# Tuning an antibody against a THUMP domain

The target is the THUMP domain of tRNA (guanine(6)-N2)-methyltransferase from Pyrococcus furiosus: NENSRLLHRVIIEIASEKFNGIEKDESEEALKRIKDFVSSLPVEQFVKVSETFAVRSFRKGDHNITSIDIARTVGEAIFERLSRFGTPLVNLDHPAVIFRAELIKDVFFLGIDT

The starting binder is an antibody Fv: VH: QVQLVQSGAEVKKPGASVKVSCKASGYNITGYYMNWMRQAPGQGLEWMGWIFPLYSKTTYADKFQGRVTFTLDTSISTAYMELSRLRSDDTAVYYCARLSPDRPHALDYWGQGTLVTVSS VL: DVVMTQSPLSLPVTLGQPASISCRSSQSLLSSDGLNFLHWYLQKPGQSPQLLIYLASNRASGVPDRFSGSGSGTDFTLKISRVEAEDVGVYYCMQAVGTRYTFGQGTKLEIK

This is the structural model for those sequences.
Amino acid sequence: NENSRLLHRVIIEIASEKFNGIEKDESEEALKRIKDFVSSLPVEQFVKVSETFAVRSFRKGDHNITSIDIARTVGEAIFERLSRFGTPLVNLDHPAVIFRAELIKDVFFLGIDT
Amino acid sequence: QVQLVQSGAEVKKPGASVKVSCKASGYNITGYYMNWMRQAPGQGLEWMGWIFPLYSKTTYADKFQGRVTFTLDTSISTAYMELSRLRSDDTAVYYCARLSPDRPHALDYWGQGTLVTVSS
Amino acid sequence: DVVMTQSPLSLPVTLGQPASISCRSSQSLLSSDGLNFLHWYLQKPGQSPQLLIYLASNRASGVPDRFSGSGSGTDFTLKISRVEAEDVGVYYCMQAVGTRYTFGQGTKLEIK
Repeated sequence: NENSRLLHRVIIEIASEKFNGIEKDESEEALKRIKDFVSSLPVEQFVKVSETFAVRSFRKGDHNITSIDIARTVGEAIFERLSRFGTPLVNLDHPAVIFRAELIKDVFFLGIDT
Repeated sequence: QVQLVQSGAEVKKPGASVKVSCKASGYNITGYYMNWMRQAPGQGLEWMGWIFPLYSKTTYADKFQGRVTFTLDTSISTAYMELSRLRSDDTAVYYCARLSPDRPHALDYWGQGTLVTVSS
Repeated sequence: DVVMTQSPLSLPVTLGQPASISCRSSQSLLSSDGLNFLHWYLQKPGQSPQLLIYLASNRASGVPDRFSGSGSGTDFTLKISRVEAEDVGVYYCMQAVGTRYTFGQGTKLEIK
């Protein structure tokens, strides 16, 4: 039926990466590894120059960084990359595009939460 | 209701610096660009640059690079523009204005302006 | 950088008559989204500028429908169908296609 076709929950994967030893990394090094990785990703393909974005994060494991640290670092990396194409727009409350960043033990995931 | 209230008029001598404040109310400044413009007497608007508080990112127009600095005090919701090594041709009204996320890249709210007069 | 050129720079108009202001850019303002990052502002005498039209053709909140914007790419026009006394002021176009913004020189609209 038409309603069941419209009720899809979709997380679009951009990338995932195993960061060996990240639970043991000091905060600065862990965040640098995450930032370097996200900075290499073609995030501009997922948000238009006229659209706002925000980052929502989730963390599980014995890390030296928090989910707030992850959201800030990932958001900054995305912002810097988008700046090549125009003035990036952010809306923390009602974004047009939600990036989902997850760090579960040593596996990092970035996707779009639809 | 969004409001931007700027500091009062200033009289400066050449070679001095000026720091203009822009206090925001009615919204959280961390997620919004603050732009700075100026307007010399009888002249048009000139864009000076912007600051994005969340990531502490700045962009300055080439003409002002090396002389202007944008800063913030988020605890009092205030943006600042400091212009150094003032010259008589820096005499202008200086404006802050917020970039709208809903009307992309448009300046939706403006401060009332701050007259800075540079004279010997 | 992107140069914005307005014409005319001075526009005396008879009350109740139409007015038209041209804005031309040195580079296309059409984004990859298909949107023209061109905005219009009105600065009434003694006041700060206020947003009038955004993205070439959209009226800002509270702007009367006698104001309309059109154009694409490098050529843009602001029209006022019937000029009223409150429309007096200086009109500026602004480009926002990149990370650095540029205003036109301004068009001063006056009642004859």

The site spans a target helix carrying Arg72, Gly75, Glu76, Phe79 and Glu80, a loop and strand from Gly86 to Leu92, and a loop around Ser50. At the outset, heavy Tyr33, Phe52 and Tyr55 surround target Phe79, and heavy Lys57 forms salt bridges with both glutamates. Heavy CDR3 and the light chain cover target Thr87 and the Ser50 loop.

All structures and outcomes here are computed, not measured. Binder residues are marked heavy or light and numbered sequentially along each chain. Each mutant is compared with the parent sequence, the best design up to that point.

## 1. Light 37 and 60

Swapping light phenylalanine 37 to tyrosine and light alanine 60 to tyrosine is expected to hurt. Light Phe37 rests against target Val49 and Ser50, whereas the tyrosine hydrogen bonds to the Ser50 backbone. Light Asp33 loses its bonds to the backbone of both residues, so the new hydroxyl may merely displace an existing partner. Light 60 makes no lasting contact in either form.

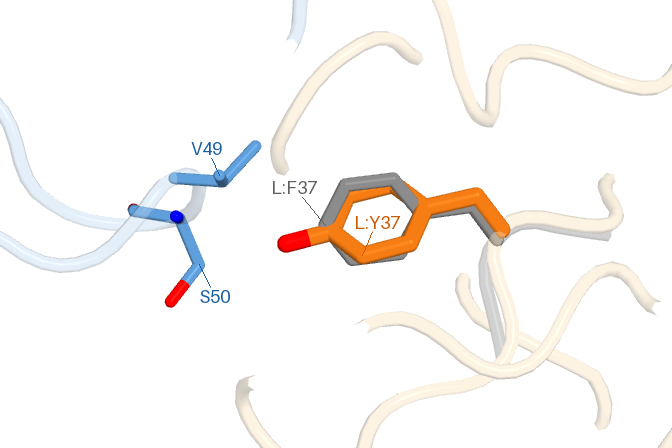
Light phenylalanine 37 to tyrosine beside target Val49 and Ser50, with the old side chain gray, the new one orange and the target blue. The close-ups each come from a single predicted structure, whose polar contacts are dashed; a bond that most other predictions lack is treated as absent in the text.

## 2. Heavy 52 and 55

Heavy phenylalanine 52 to leucine, with heavy tyrosine 55 to valine, is expected to hurt badly. Both smaller side chains still reach target Phe79, but the leucine loses Val90 and the valine loses Arg72 and Gly75. Heavy Lys57 also loses its salt bridge to target Glu76. The rings probably cover this surface in a way the aliphatic pair cannot.

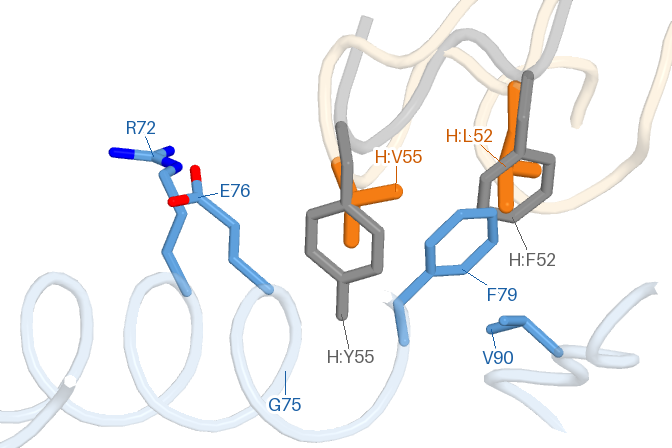
Heavy phenylalanine 52 to leucine and tyrosine 55 to valine, with target Arg72, Gly75, Glu76, Phe79 and Val90.

## 3. Heavy 55 and 101

This mutant takes heavy tyrosine 55 to asparagine and heavy proline 101 to tyrosine, and little change is expected. The asparagine keeps only target Phe79, and the bridge from heavy Lys57 to target Glu76 breaks again. Heavy Tyr101, however, lies against target Thr52, Leu89 and Val90 and bonds to the Val90 backbone, where proline hardly made contact. Gain and loss may cancel, and the parent sequence stays.

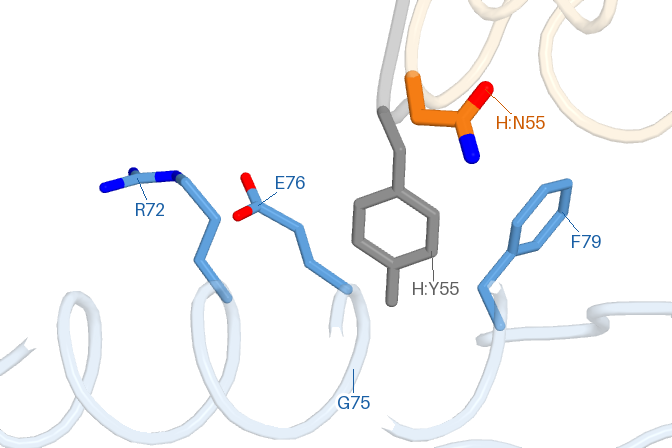
Heavy tyrosine 55 to asparagine, facing target Arg72, Gly75, Glu76 and Phe79.

## 4. Heavy 101 and light 37

Pairing heavy proline 101 to threonine with light phenylalanine 37 to tyrosine is expected to help. The threonine settles against target Thr52 and Leu89, which proline only grazes, and heavy Leu54 gains target Val90. Light Tyr37 makes the same exchange of hydrogen bonds as in mutant 1. That comparison points toward the threonine, although neither swap is tested alone. Both enter the parent sequence.

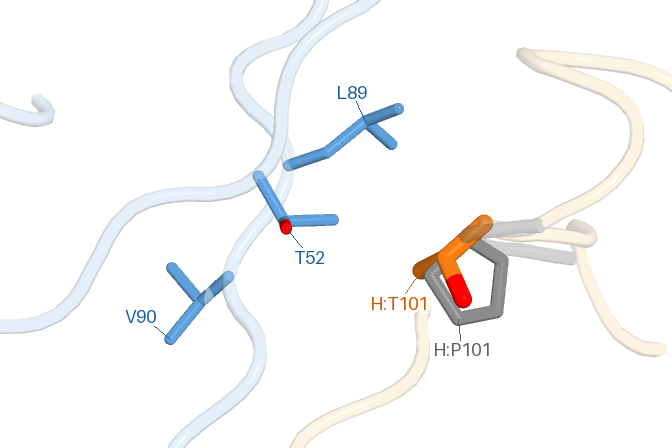
Heavy proline 101 to threonine, near target Thr52, Leu89 and Val90.

## 5. Heavy 101 and light 33

Heavy threonine 101 to serine and light aspartate 33 to tyrosine are together expected to hurt. Lacking threonine's methyl group, serine scarcely reaches target Thr52 and Leu89. Light Tyr33 keeps target Lys48 and adds packing and a backbone hydrogen bond at Val49. The cost may lie in the lost methyl or in removing a negative charge beside a lysine.

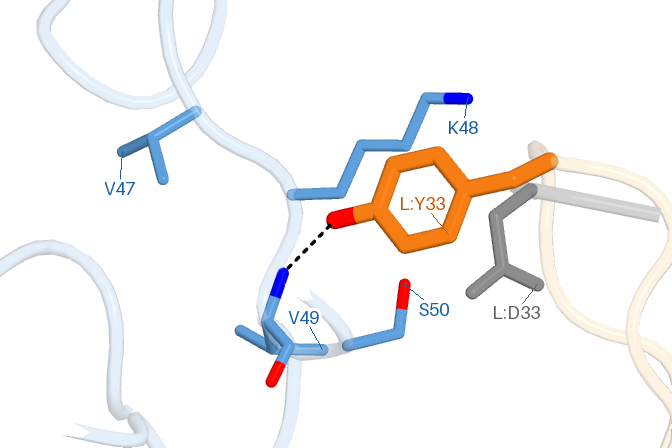
Light aspartate 33 to tyrosine, along target Val47, Lys48, Val49 and Ser50.

## 6. Heavy 104 and light 101

Changing heavy proline 104 to glutamine and light tyrosine 101 to leucine is expected to hurt. Glutamine meets target Ser50 as proline does. Leucine has no hydroxyl to keep the hydrogen bond to target Thr87, and light Thr99 slips off target Gly86. A looser hold on this loop is the likelier cause.

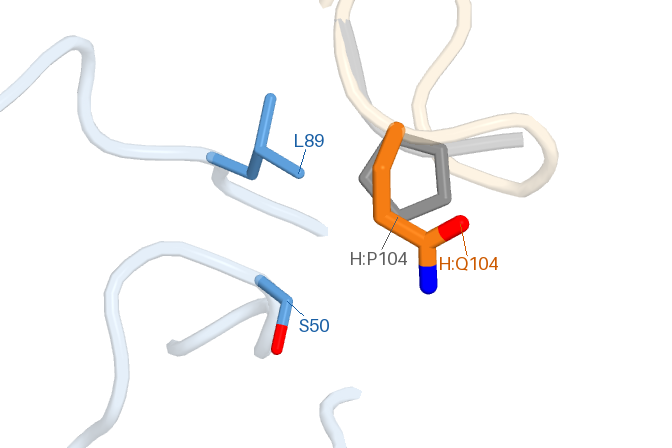
Heavy proline 104 to glutamine, with target Ser50 and Leu89.

## 7. Heavy 55 and light 98

Heavy tyrosine 55 to alanine plus light glycine 98 to serine is expected to hurt a great deal. Alanine retains target Phe79 but gives up Gly75 and Glu76, and heavy Lys57 loses its Glu76 salt bridge. The backbone of light 98 also stops bonding to target Thr87, perhaps because a side chain fits poorly there. Two parts of the interface lose contacts at once.

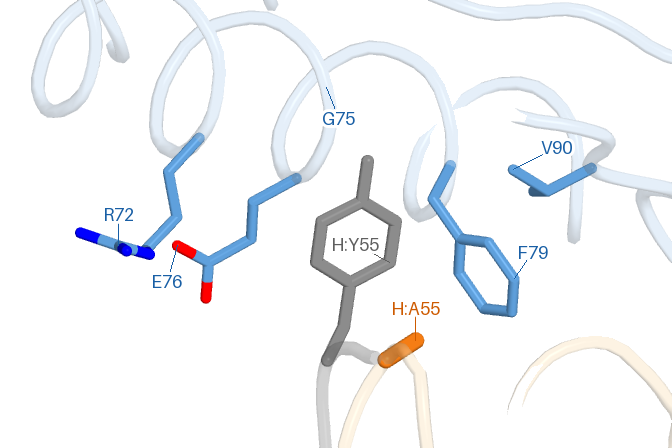
Heavy tyrosine 55 to alanine, with target Arg72, Gly75, Glu76, Phe79 and Val90.

## 8. Heavy 30 and 33

The swaps are heavy threonine 30 to isoleucine and heavy tyrosine 33 to histidine, and they are expected to help. Histidine stays on target Phe79 and Thr87 but gives up the packing and backbone bond at Pro88. Heavy 30 has no stable contact before or after. Elsewhere, heavy Trp50 reaches target Phe79 and light Thr99 reaches target Ser83, while heavy Lys57 nears the like charge of target Lys35. These mixed changes do not clearly explain the gain. Both swaps are carried forward.

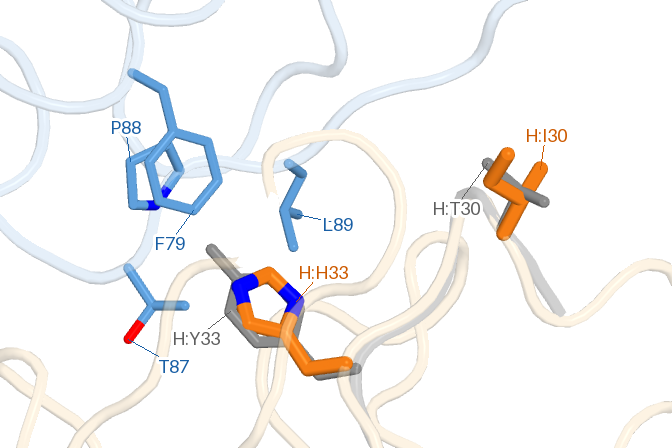
Heavy tyrosine 33 to histidine and threonine 30 to isoleucine, with target Phe79, Thr87, Pro88 and Leu89.

## 9. Heavy 33 and 55, light 33 and 99

Heavy histidine 33 to leucine, heavy tyrosine 55 to histidine, light aspartate 33 to isoleucine and light threonine 99 to tyrosine are jointly expected to hurt severely. In the parent sequence these positions touch the target helix and both loops. The mutant cannot be placed reliably on the target, so its contacts cannot tell us which swap matters.

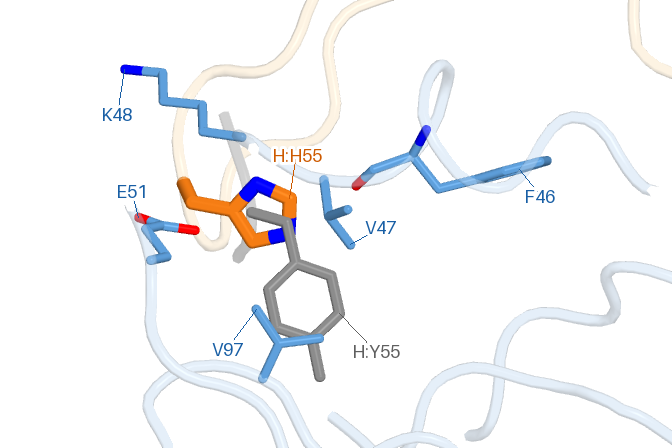
Heavy tyrosine 55 to histidine, with the old binder laid onto the new pose, near target Phe46, Val47, Lys48, Glu51 and Val97.

## 10. Heavy 31, 56 and 102, light 96

Combining heavy glycine 31 to threonine, heavy serine 56 to aspartate, heavy aspartate 102 to threonine and light alanine 96 to threonine is expected to help slightly. Heavy Thr31 leans on target Leu92, whereas glycine only brushes Val90. This may supply the gain, though the other three swaps, which form no steady contacts, could act indirectly. Heavy His105 gains a bond to the target Val49 backbone as light Tyr37 loses its bond to target Ser50. All four swaps join the parent sequence.

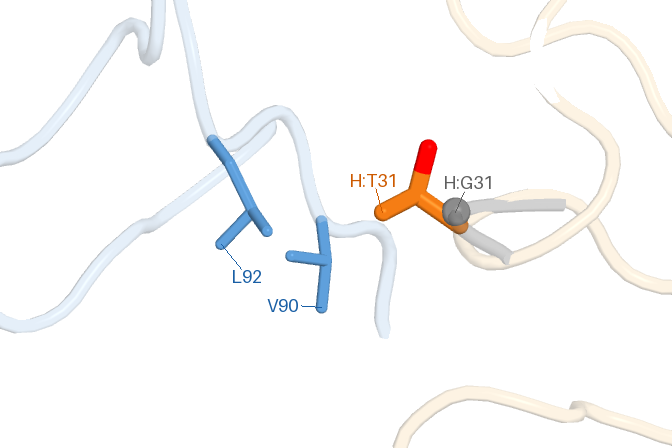
Heavy glycine 31 to threonine, beside target Val90 and Leu92.

## 11. Heavy 31 and 55

Returning heavy threonine 31 to glycine while swapping heavy tyrosine 55 to asparagine is expected to hurt. Glycine lets go of target Leu92, and asparagine only skims Phe79 instead of spanning the helix. Heavy His33 also leaves target Phe79. Unlike in mutant 3, no new ring at heavy 101 is there to compensate.

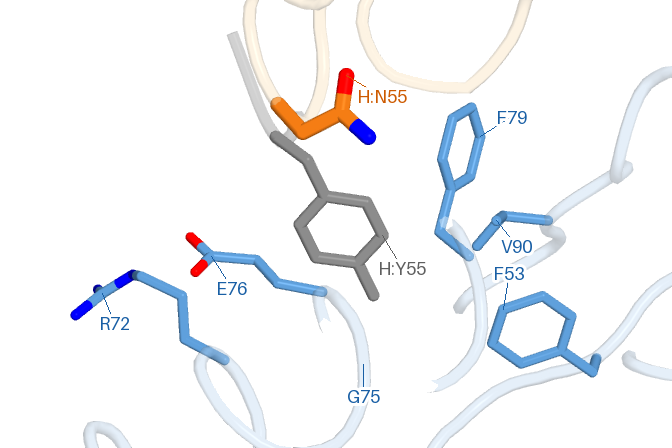
Heavy tyrosine 55 to asparagine, with target Phe53, Arg72, Gly75, Glu76, Phe79 and Val90.

## 12. Heavy 33 and 52, light 33 and 37

This mutant carries heavy histidine 33 to tryptophan, heavy phenylalanine 52 to valine, light aspartate 33 to glutamine and light tyrosine 37 to methionine, a set expected to hurt greatly. Tryptophan trades target Thr87 for Pro88, Leu89 and Val90, glutamine bonds to the backbone of target Val47 and Val49, and methionine stays marginal. Valine loses target Val90, however, and heavy Thr31, Tyr55 and Lys57 all shed packing. The new contacts apparently cannot offset the disturbance around target Phe79.

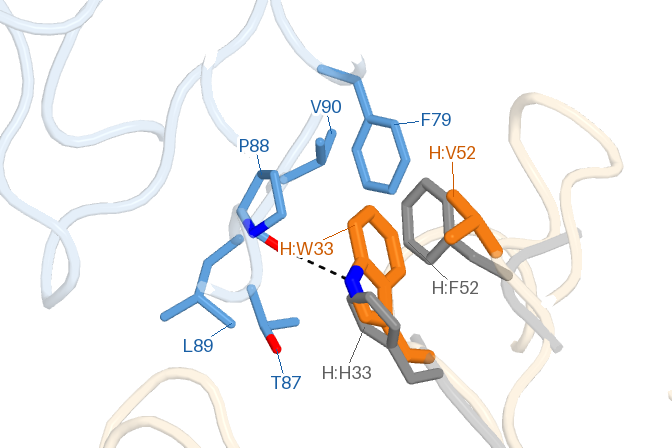
Heavy histidine 33 to tryptophan and phenylalanine 52 to valine, with target Phe79 and Thr87 through Val90.

## 13. Heavy 101 and light 37

Reverting heavy threonine 101 to proline and light tyrosine 37 to phenylalanine is expected to make little difference. Proline keeps target Leu89 but loses Thr52. Phenylalanine regains target Val49 and Ser50, and light Asp33 bonds to the Ser50 backbone again. The benefit seen in mutant 4 thus seems to depend on the surrounding sequence. The parent sequence is kept.

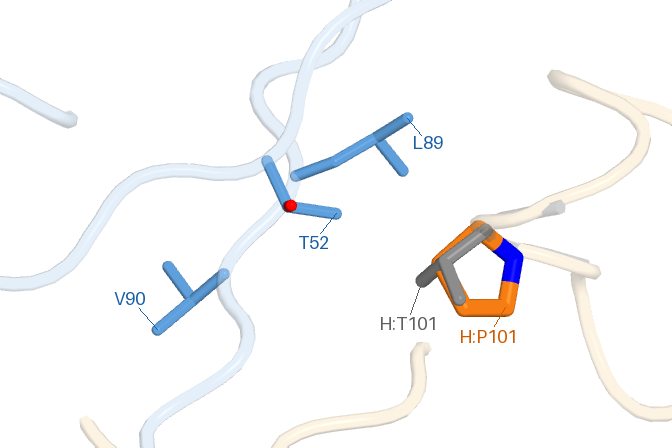
Heavy threonine 101 to proline, near target Thr52, Leu89 and Val90.

## 14. Heavy 33 and 101

With heavy histidine 33 to isoleucine and heavy threonine 101 to leucine, the expected effect is about neutral. Isoleucine makes only glancing contact with target Phe79 and Thr87, while leucine leaves Thr52 and extends along Leu89, Val90 and Asn91. More packing on the strand may balance the lost ring. Neither swap is retained.

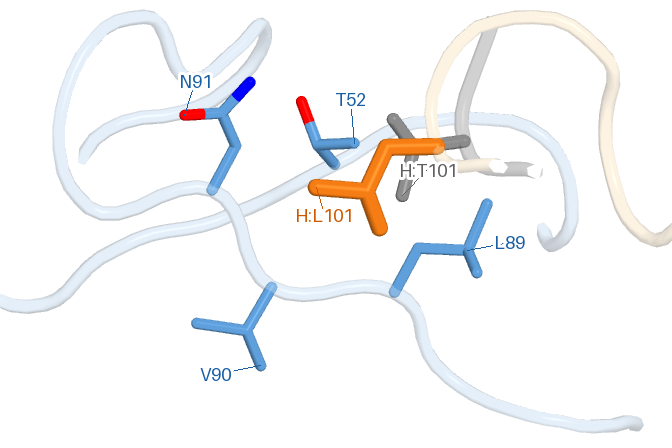
Heavy threonine 101 to leucine, with target Thr52, Leu89, Val90 and Asn91.

## 15. Heavy 30, 33, 56 and 103

In the heavy chain, isoleucine 30 to threonine, histidine 33 to tyrosine, aspartate 56 to serine and arginine 103 to histidine are together expected neither to help nor to hurt. Tyrosine recovers its packing and backbone bond at target Pro88, and the other positions make no lasting contact. Since this undoes mutant 8 without evident cost, histidine is not clearly preferred at heavy 33. The parent sequence stands.

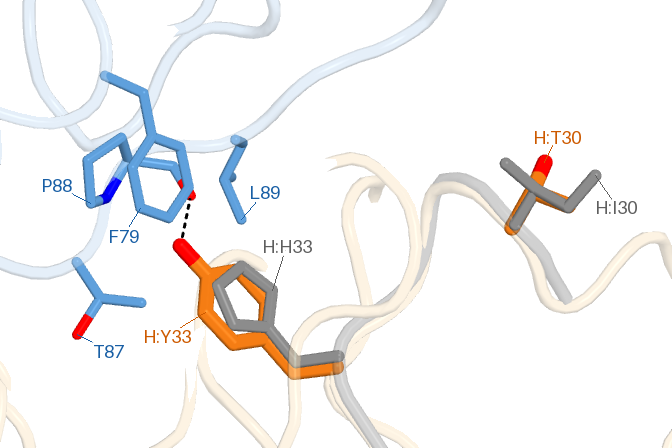
Heavy histidine 33 to tyrosine and isoleucine 30 to threonine, with target Phe79, Thr87, Pro88 and Leu89.

## What the target wants

Mutant 10 is the best design overall, and is predicted to be far better than the start: VH: QVQLVQSGAEVKKPGASVKVSCKASGYNIITYHMNWMRQAPGQGLEWMGWIFPLYDKTTYADKFQGRVTFTLDTSISTAYMELSRLRSDDTAVYYCARLSTTRPHALDYWGQGTLVTVSS VL: DVVMTQSPLSLPVTLGQPASISCRSSQSLLSSDGLNYLHWYLQKPGQSPQLLIYLASNRASGVPDRFSGSGSGTDFTLKISRVEAEDVGVYYCMQTVGTRYTFGQGTKLEIK

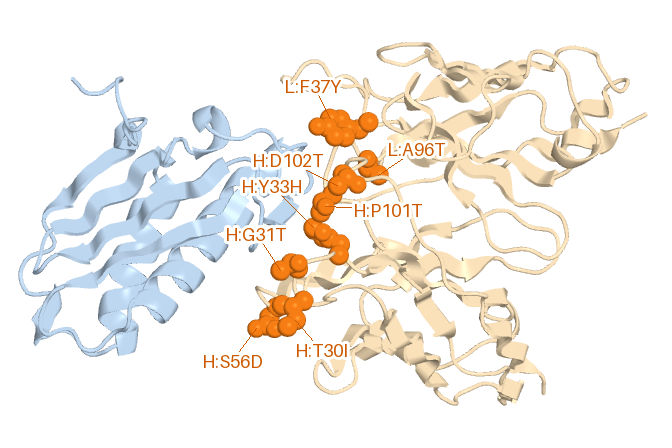
The final complex, with the target pale blue, the binder pale orange and side chains that differ from the start as orange spheres.

The predictions favor aromatic rings around target Phe79: heavy Phe52 reaching to target Val90, heavy Tyr55 along the helix, and histidine or tyrosine at heavy 33. Beside them, positively charged heavy Lys57 pairs with target Glu76 and Glu80. They also favor hydrogen bonds to target Thr87 from heavy His105, light Tyr101 and the backbone of light Gly98. Threonines at heavy 31 and 101 add packing on target Leu92 and Leu89 respectively, though heavy 101 appears to accept several shapes.

Because the swaps come in groups, the cautions are inferences. The predictions argue against shrinking heavy 52 or 55, breaking the light chain's bonds to target Thr87, or replacing light Asp33 beside target Lys48, even when the replacement makes new contacts.